An arginine jutted from one helix of the target, bacterial large ribosomal subunit protein uL29, beside a patch of leucine, isoleucine and phenylalanine side chains. A nanobody (VHH) was modelled against this mostly helical site. Everything said here about binding was inferred from computed structures, with no measurement behind it.

Target sequence: MKATELTELSQEELAQKLEDLRQELFNLKFQHSTGQLENPMRVKQTKKDIARVLTFINQRQAQAL

Starting nanobody: QVQLQESGGGLVQPGGSLRLSCAASGFIFSDALMSWVRQAPGEGREWVSGIDIAFDVPDYADSVKGRFTIARDNVKNTLYLLMDSLKSDDTAVYYCAKLTIYPVGPRGRATLSWGQGTQVTVSS

This is the structural model for those sequences.
């Protein structure tokens, strides 16, 4: 996920994106724990995406105060 | 009700280290979205670092990357900021913050809750 894609999202869209990513990571970690995950790099990538979205939300909220 | 109390600030020399603590209560800490925000005199607030505690996903502002480490202790409900290689421009009041995202009502609503802050002074 590219930073430029995030700059166009509203606060509501960013919050929804974060929730979607958190659900995806939960599912990937479950698949990994049961031996069903074929590509474990997806966990790492999803964590990076969560970090990027969360950072963007936090920076906007800090600026608004 | 969210309660955040920062501590551990002080006066240090350039190149020094400091550990900030944030005692948290009034919410489920192990699922929280937490951050550190700082404000230098006469400046706006600058986000420093954040963490999705449930998934152990930290991130850092470019200005502190490689020098600061965000950590937590889920038993003590305490957030930490380990600061190394401190510079004079790190001088600020450091606030612990909690991001709340509300699933009820308009989707995507978010708010920040703040502590009282702790002063960090890096003096050359």
């Amino acid at each position: 996920m590219k930073a430029t894609e995030l700059t166009e999202l509203s606060q509501e869209e960013l919050a929804q994106k974060l929730e979607d990513l958190r659900q995806e990571l939960f599912n990937l970690k479950f698949q990994h724990s049961t031996g069903q995950l074929e590509n474990p790099m997806r966990v790492k990538q999803t964590k990076k995406d969560i970090a990027r979205v969360l950072t963007f939300i936090n920076q906007r909220q800090a600026q608004a105060l | 009700q969210v309660q955040l109390q920062e501590s551990g600030g002080g006066l240090v020399q350039p190149g020094g280290s400091l550990r900030l603590s944030c005692a948290a209560s009034g919410f489920i800490f192990s699922d929280a979205l937490m951050s550190w925000v700082r404000q230098a005199p006469g400046e706006g607030r600058e986000w420093v670092s954040g963490i999705d505690i449930a998934f152990d996903v930290p991130d850092y502002a470019d200005s502190v990357k490689g020098r600061f480490t965000i950590a937590r202790d889920n038993v003590k409900n305490t957030l930490y900021l380990l600061m190394d290689s401190l510079k004079s421009d790190d001088t600020a009041v450091y606030y612990c913050a909690k991001l709340t995202i509300y699933p009820v009502g308009p989707r995507g609503r978010a708010t920040l809750s703040w502590g009282q802050g702790t002063q960090v002074t890096v003096s050359s």

Numbering ran sequentially along each chain and followed no antibody scheme. In the starting model, the binder's CDR2 met that arginine, target R22, with a salt bridge from D52 and the ring of F55. Binder L33, V57 and L99 lay along the helical stretch from target K47 to I57. The framework also took part: binder W47 rested against target T55, N58 and Q59, while binder R45 and W114 reached target L65. Each mutant was built from and compared with the reference, meaning the best design so far, initially the starting nanobody.

V57E was predicted to weaken binding. This CDR2 valine had nestled against target K47, I50 and A51, and with glutamate the nanobody could not be placed reliably. Although the nearby lysine offered an opposite charge, pressing a carboxylate against isoleucine and alanine probably cost more than any pairing returned.

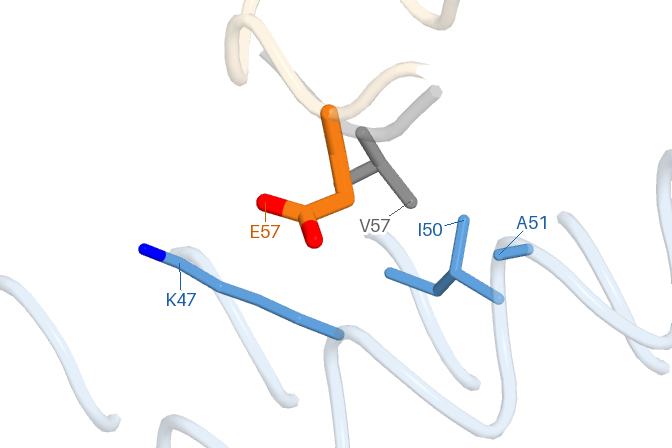
Binder V57E with target K47, I50 and A51, showing the old side chain in gray, the new one in orange and target residues in blue. The close-ups each come from a single predicted structure, whose polar contacts are dashed; the discussion ignores those that don't recur across predictions.

D31E left computed binding about the same. Aspartate at this CDR1 position only grazed target R22, and so did glutamate. An extra methylene kept the charge without creating a salt bridge, and the reference retained D31.

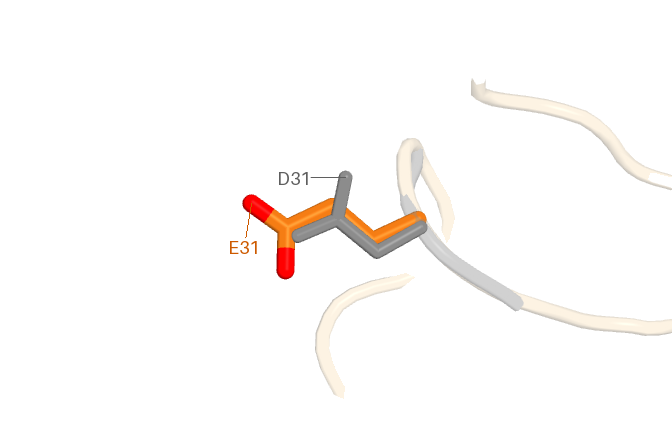
Binder D31E, with no target residue near enough to be drawn.

With L99Y, predicted affinity fell sharply. The leucine, in CDR3, had made a nonpolar contact with target I57, and the mutant gave no dependable model of the complex. A longer, rigid ring tipped with a hydroxyl may not have fitted the space that leucine occupied.

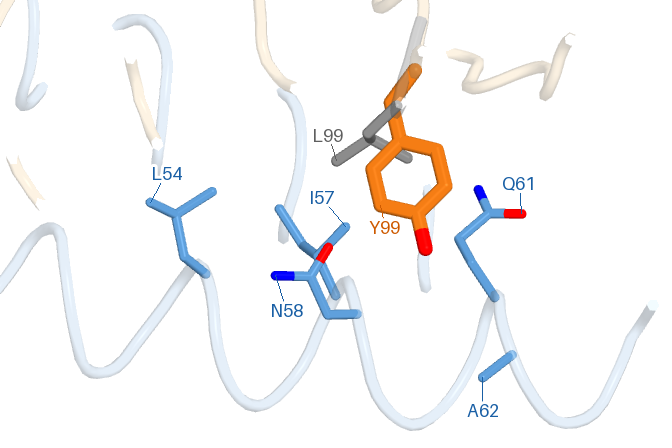
Binder L99Y with target L54, I57, N58, Q61 and A62.

L33N underperformed in silico. In the reference, this CDR1 leucine leaned against target L54, whereas the mutant's position on the target was uncertain. Asparagine is close to leucine in size but polar, so the loss of a hydrophobic pairing was the likely cause.

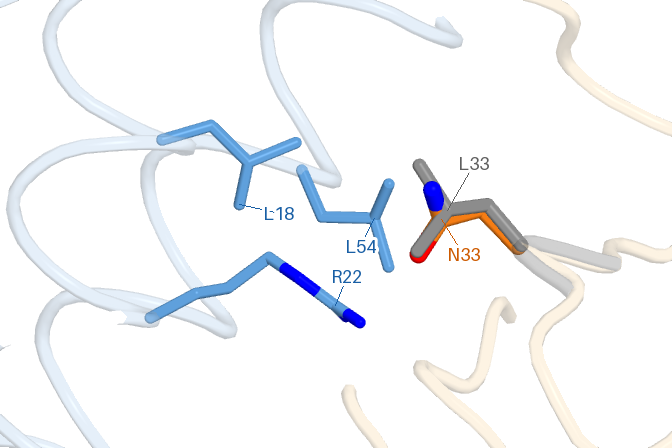
Binder L33N with target L18, R22 and L54.

G108A made no real difference to predicted affinity. The CDR3 glycine had skimmed target Q11 and E12. Alanine settled against E12, and binder P103 gained contact with target E19, but this closer fit brought no evident benefit and the mutation was not kept.

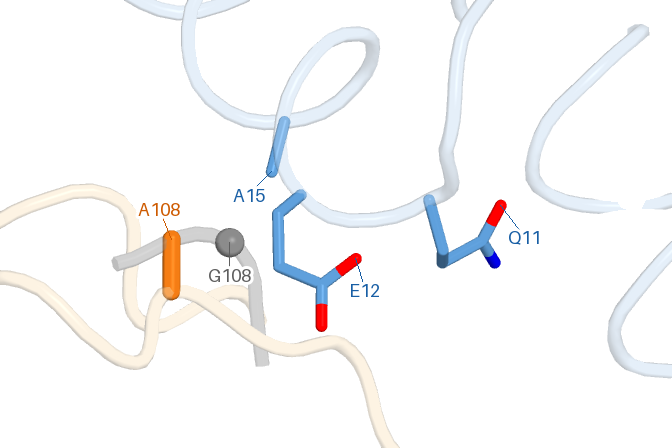
Binder G108A with target Q11, E12 and A15.

V57L performed on a par with the reference in silico. Leucine held on to target K47 and I50 but lost A51, as did binder D59. Meanwhile, binder I101 reached target L18 and binder P103 met target E19. The gains and losses may have cancelled, with the pocket tolerating another aliphatic side chain. Valine stayed.

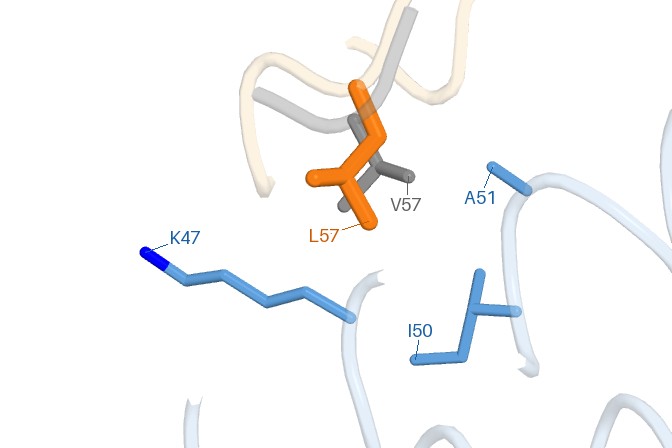
Binder V57L with target K47, I50 and A51.

Computed binding went down steeply with S35Y. The small CDR1 serine had sat just within reach of target N58, and no trustworthy arrangement emerged for the mutant. Its light contact need not have meant spare room, and tyrosine plausibly crowded the target helix or neighbouring binder side chains.

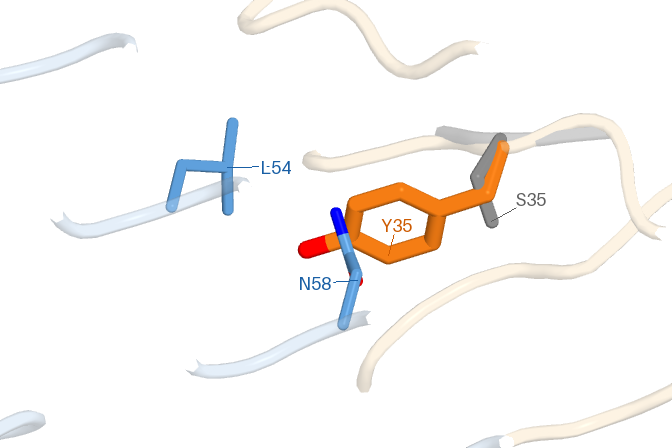
Binder S35Y, overlaid on the earlier design's pose, with target L54 and N58.

F55I+R107L was expected to hurt binding. Binder F55 had spread across target R22, L25 and F26, while R107 in CDR3 had only brushed target E12. The mutant's contacts could not be read with confidence. Losing the broad aromatic face or the positive charge near a glutamate could each have mattered, and the pair did not separate them.

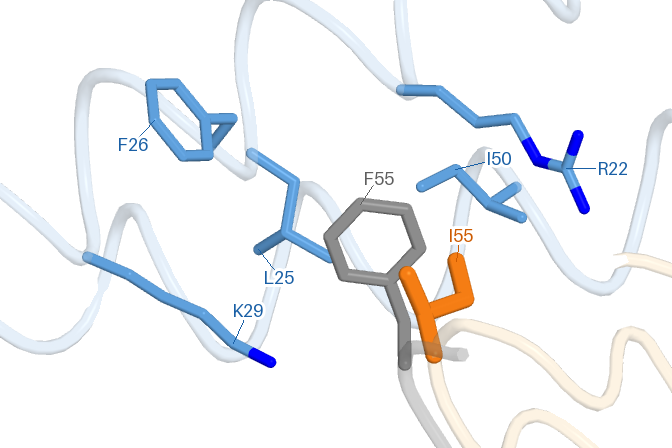
Binder F55I with target R22, L25, F26, K29 and I50.

R107Y underperformed by a wide margin in silico. The arginine's marginal contact with target E12 hardly explained so large a drop, and the mutant had no reliable placement to inspect. Longer-range attraction to that acidic part of the target was one possibility, consistent with the previous mutant, which also removed the charge.

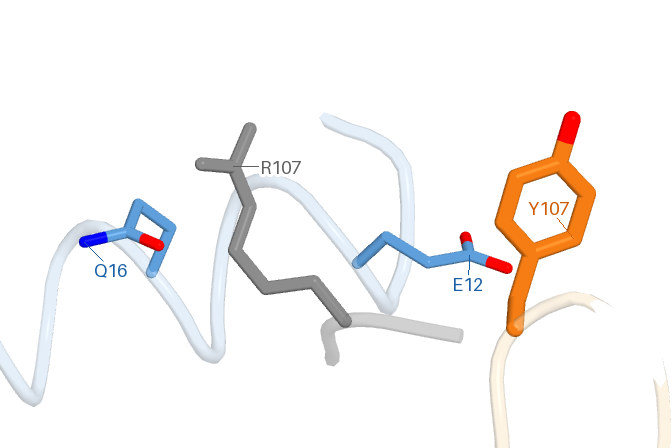
Binder R107Y, overlaid on the earlier design's pose, with target E12 and Q16.

Predicted affinity held steady with T111Q. Both side chains at this CDR3 position made only glancing contact with target Q61. The longer amide found no new partner, and the reference was unchanged.

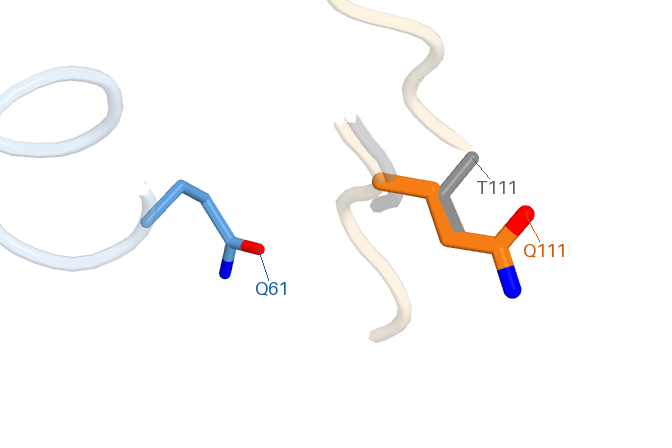
Binder T111Q with target Q61.

L112T was predicted to strengthen binding greatly. Leucine, late in CDR3, had pressed against target Q61 and L65, whereas threonine only just reached Q61. Reduced contact did not by itself explain the gain. A smaller, polar side chain may have let the loop sit more comfortably by the end of the target helix. This mutant became the reference.

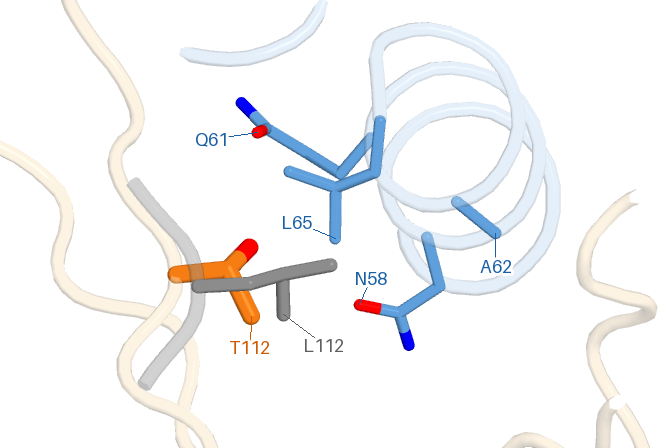
Binder L112T with target N58, Q61, A62 and L65.

I101F sent computed binding far down. The CDR3 isoleucine had rested on target A15, and phenylalanine extended to target L18 and I57 as well. Binder R45 also gained a hydrogen bond to the backbone of target L65, and binder L99 met target Q61. The added contacts left the decline unexplained, although fitting the ring may have strained the loop.

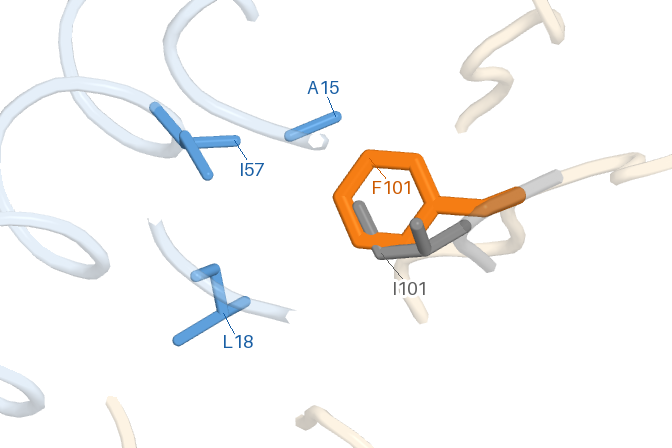
Binder I101F with target A15, L18 and I57.

For L33W, predicted affinity fell a long way. Tryptophan kept the contact with target L54 and spread onto L18 and R22, while the backbone of binder D31 gained a hydrogen bond to that arginine. The indole may have been too bulky for the space between the helices. Taken with L33N, this suggested a need for both moderate size and nonpolar character.

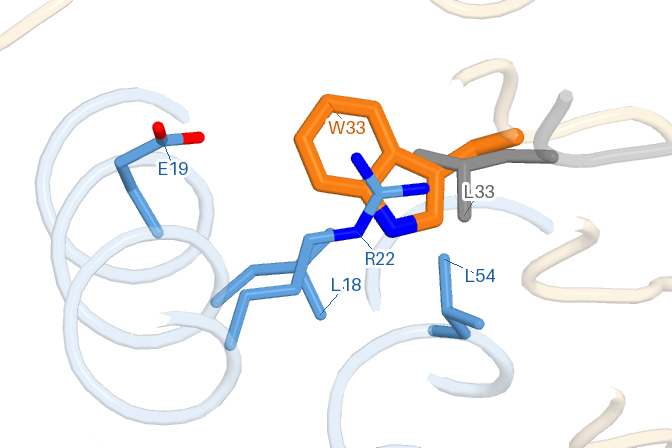
Binder L33W with target L18, E19, R22 and L54.

D59Q outperformed the reference in silico. The CDR2 aspartate had touched target A51 and hydrogen-bonded to T55. Glutamine gave up that bond and lay against target A51 and L54, while binder D52 lost contact with target I50. A longer, neutral side chain probably suited this largely nonpolar patch better. The reference now carried D59Q+L112T.

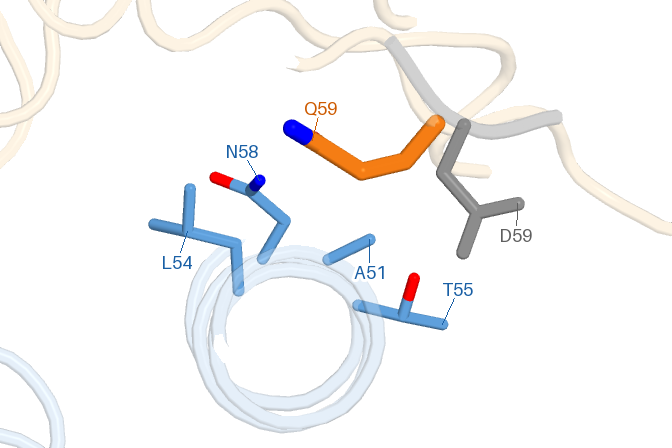
Binder D59Q with target A51, L54, T55 and N58.

Computed binding went down with Q59D+P106G. The restored aspartate recovered its hydrogen bond to target T55 but lost glutamine's contacts with A51 and L54. In CDR3, proline had lacked a steady partner, and glycine lightly touched target Q16. The backbone of binder D31 bonded to target R22, binder G108 and target E12 bonded through their backbones, and binder D52 regained target I50. The decline agreed with the preceding preference for glutamine, though a looser loop could have contributed.

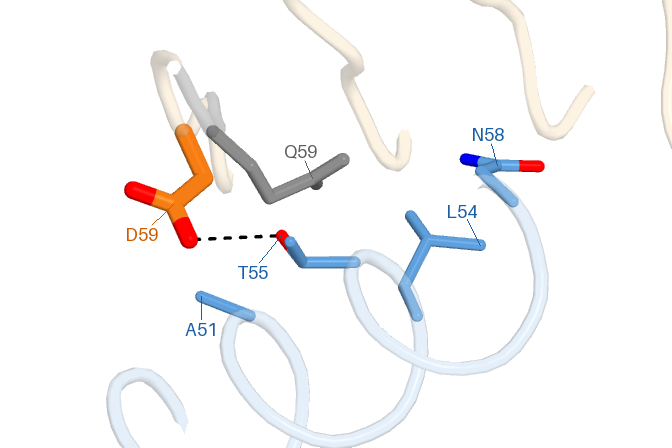
Binder Q59D with target A51, L54, T55 and N58.

D52S+P103A was predicted to weaken binding severely. Binder D52 had formed the salt bridge with target R22, while P103 in CDR3 had sat at the fringe of target Q16 and E19. No convincing complex was obtained. Loss of the charge pair was the more obvious suspect, but neither mutation was tried alone.

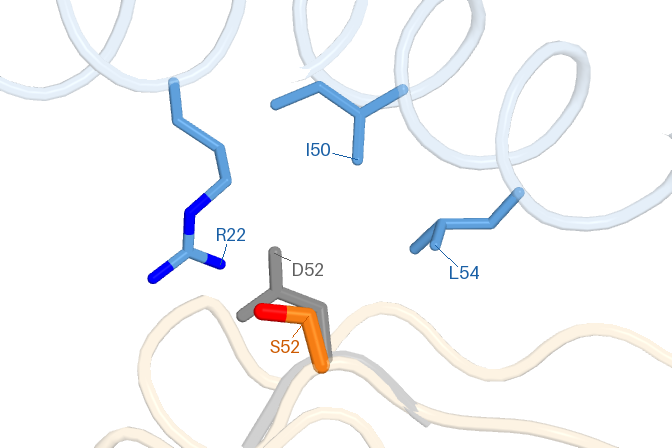
Binder D52S, overlaid on the earlier design's pose, with target R22, I50 and L54.

P103T+R109E was expected neither to help nor to hurt. Threonine retained a faint contact with target Q16, and binder position 109, also in CDR3, traded a slight touch on target E12 for one on A15. Even a charge reversal was tolerated in this pair, perhaps because both residues stayed peripheral. Neither mutation was carried forward.

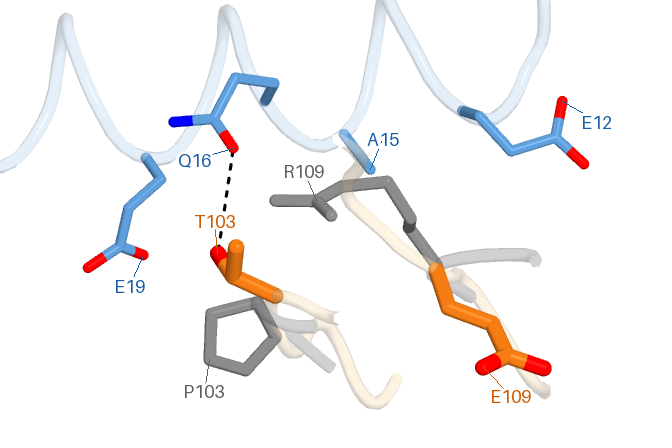
Binder P103T+R109E with target E12, A15, Q16 and E19.

With F55Y+T112Q, predicted affinity fell. In the current reference, binder F55 covered target R22, L25, F26 and K29, and binder T112 made a hydrogen bond to target Q61. Tyrosine lost the F26 contact, and glutamine lay against Q61 without the bond. Either a hydroxyl near a nonpolar patch or renewed bulk at position 112 could have been responsible.

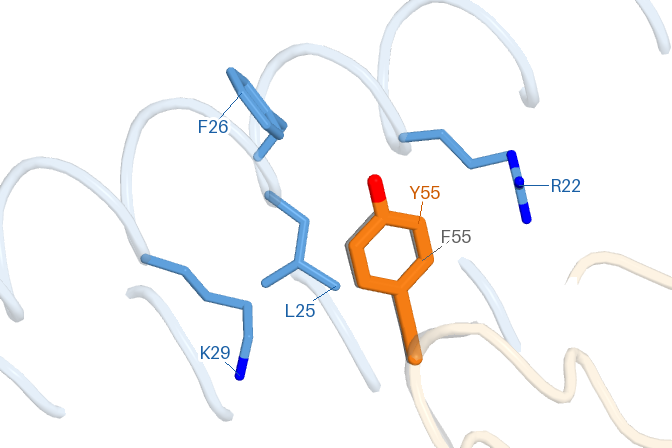
Binder F55Y with target R22, L25, F26 and K29.

Computed binding went up with V57I+P103F. Isoleucine preserved valine's contacts with target K47, I50 and A51, adding a carbon while keeping the branch near the backbone. Phenylalanine lay against target Q16 and E19, which proline had scarcely reached. Fuller packing at either position could have explained the gain, and both mutations were kept.

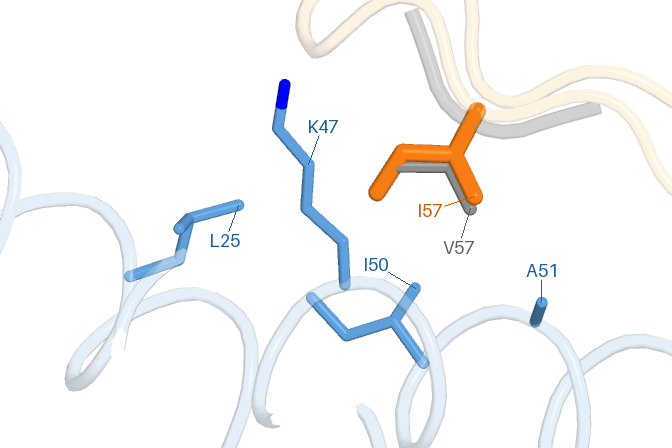
Binder V57I with target L25, K47, I50 and A51.

The best design overall was V57I+D59Q+P103F+L112T, which far outperformed the starting nanobody in silico. Its interface was predicted with confidence and included a salt bridge from binder R107 to target E12, alongside the one from binder D52 to target R22.

Final nanobody: QVQLQESGGGLVQPGGSLRLSCAASGFIFSDALMSWVRQAPGEGREWVSGIDIAFDIPQYADSVKGRFTIARDNVKNTLYLLMDSLKSDDTAVYYCAKLTIYFVGPRGRATTSWGQGTQVTVSS

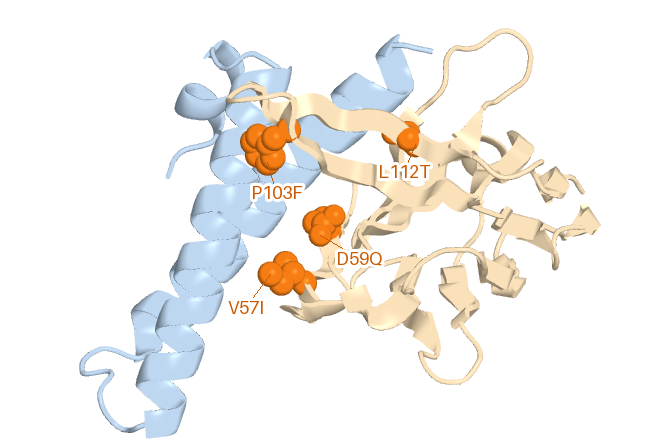
The whole final complex, with the target in pale blue, the binder in pale orange and side chains that differ from the start as orange spheres.

Against this target, the predictions favored a core of medium-sized aliphatic side chains: binder L33 on target L54, binder L99 on target I57, binder I101 on target A15, and binder I57 on target K47, I50 and A51. They favored meeting target R22 with an aspartate at binder position 52 and a phenylalanine at 55, although both were changed only in paired mutants, and keeping arginine at 107 near target E12. Framework W47, R45 and W114 covered the target's C-terminal end but were never varied.

The clearest predicted gains came from neutral polar residues in the binder: a small threonine at 112 beside target Q61, and glutamine at 59 over target A51 and L54. Isoleucine at binder position 57 and phenylalanine at 103 were supported only as a pair. The models argued against large aromatic rings at binder positions 33, 35, 99, 101 and 107, acidic side chains at 57 and 59, and asparagine at 33. Matching size and polarity to each patch appeared to matter more than simply touching more of the target.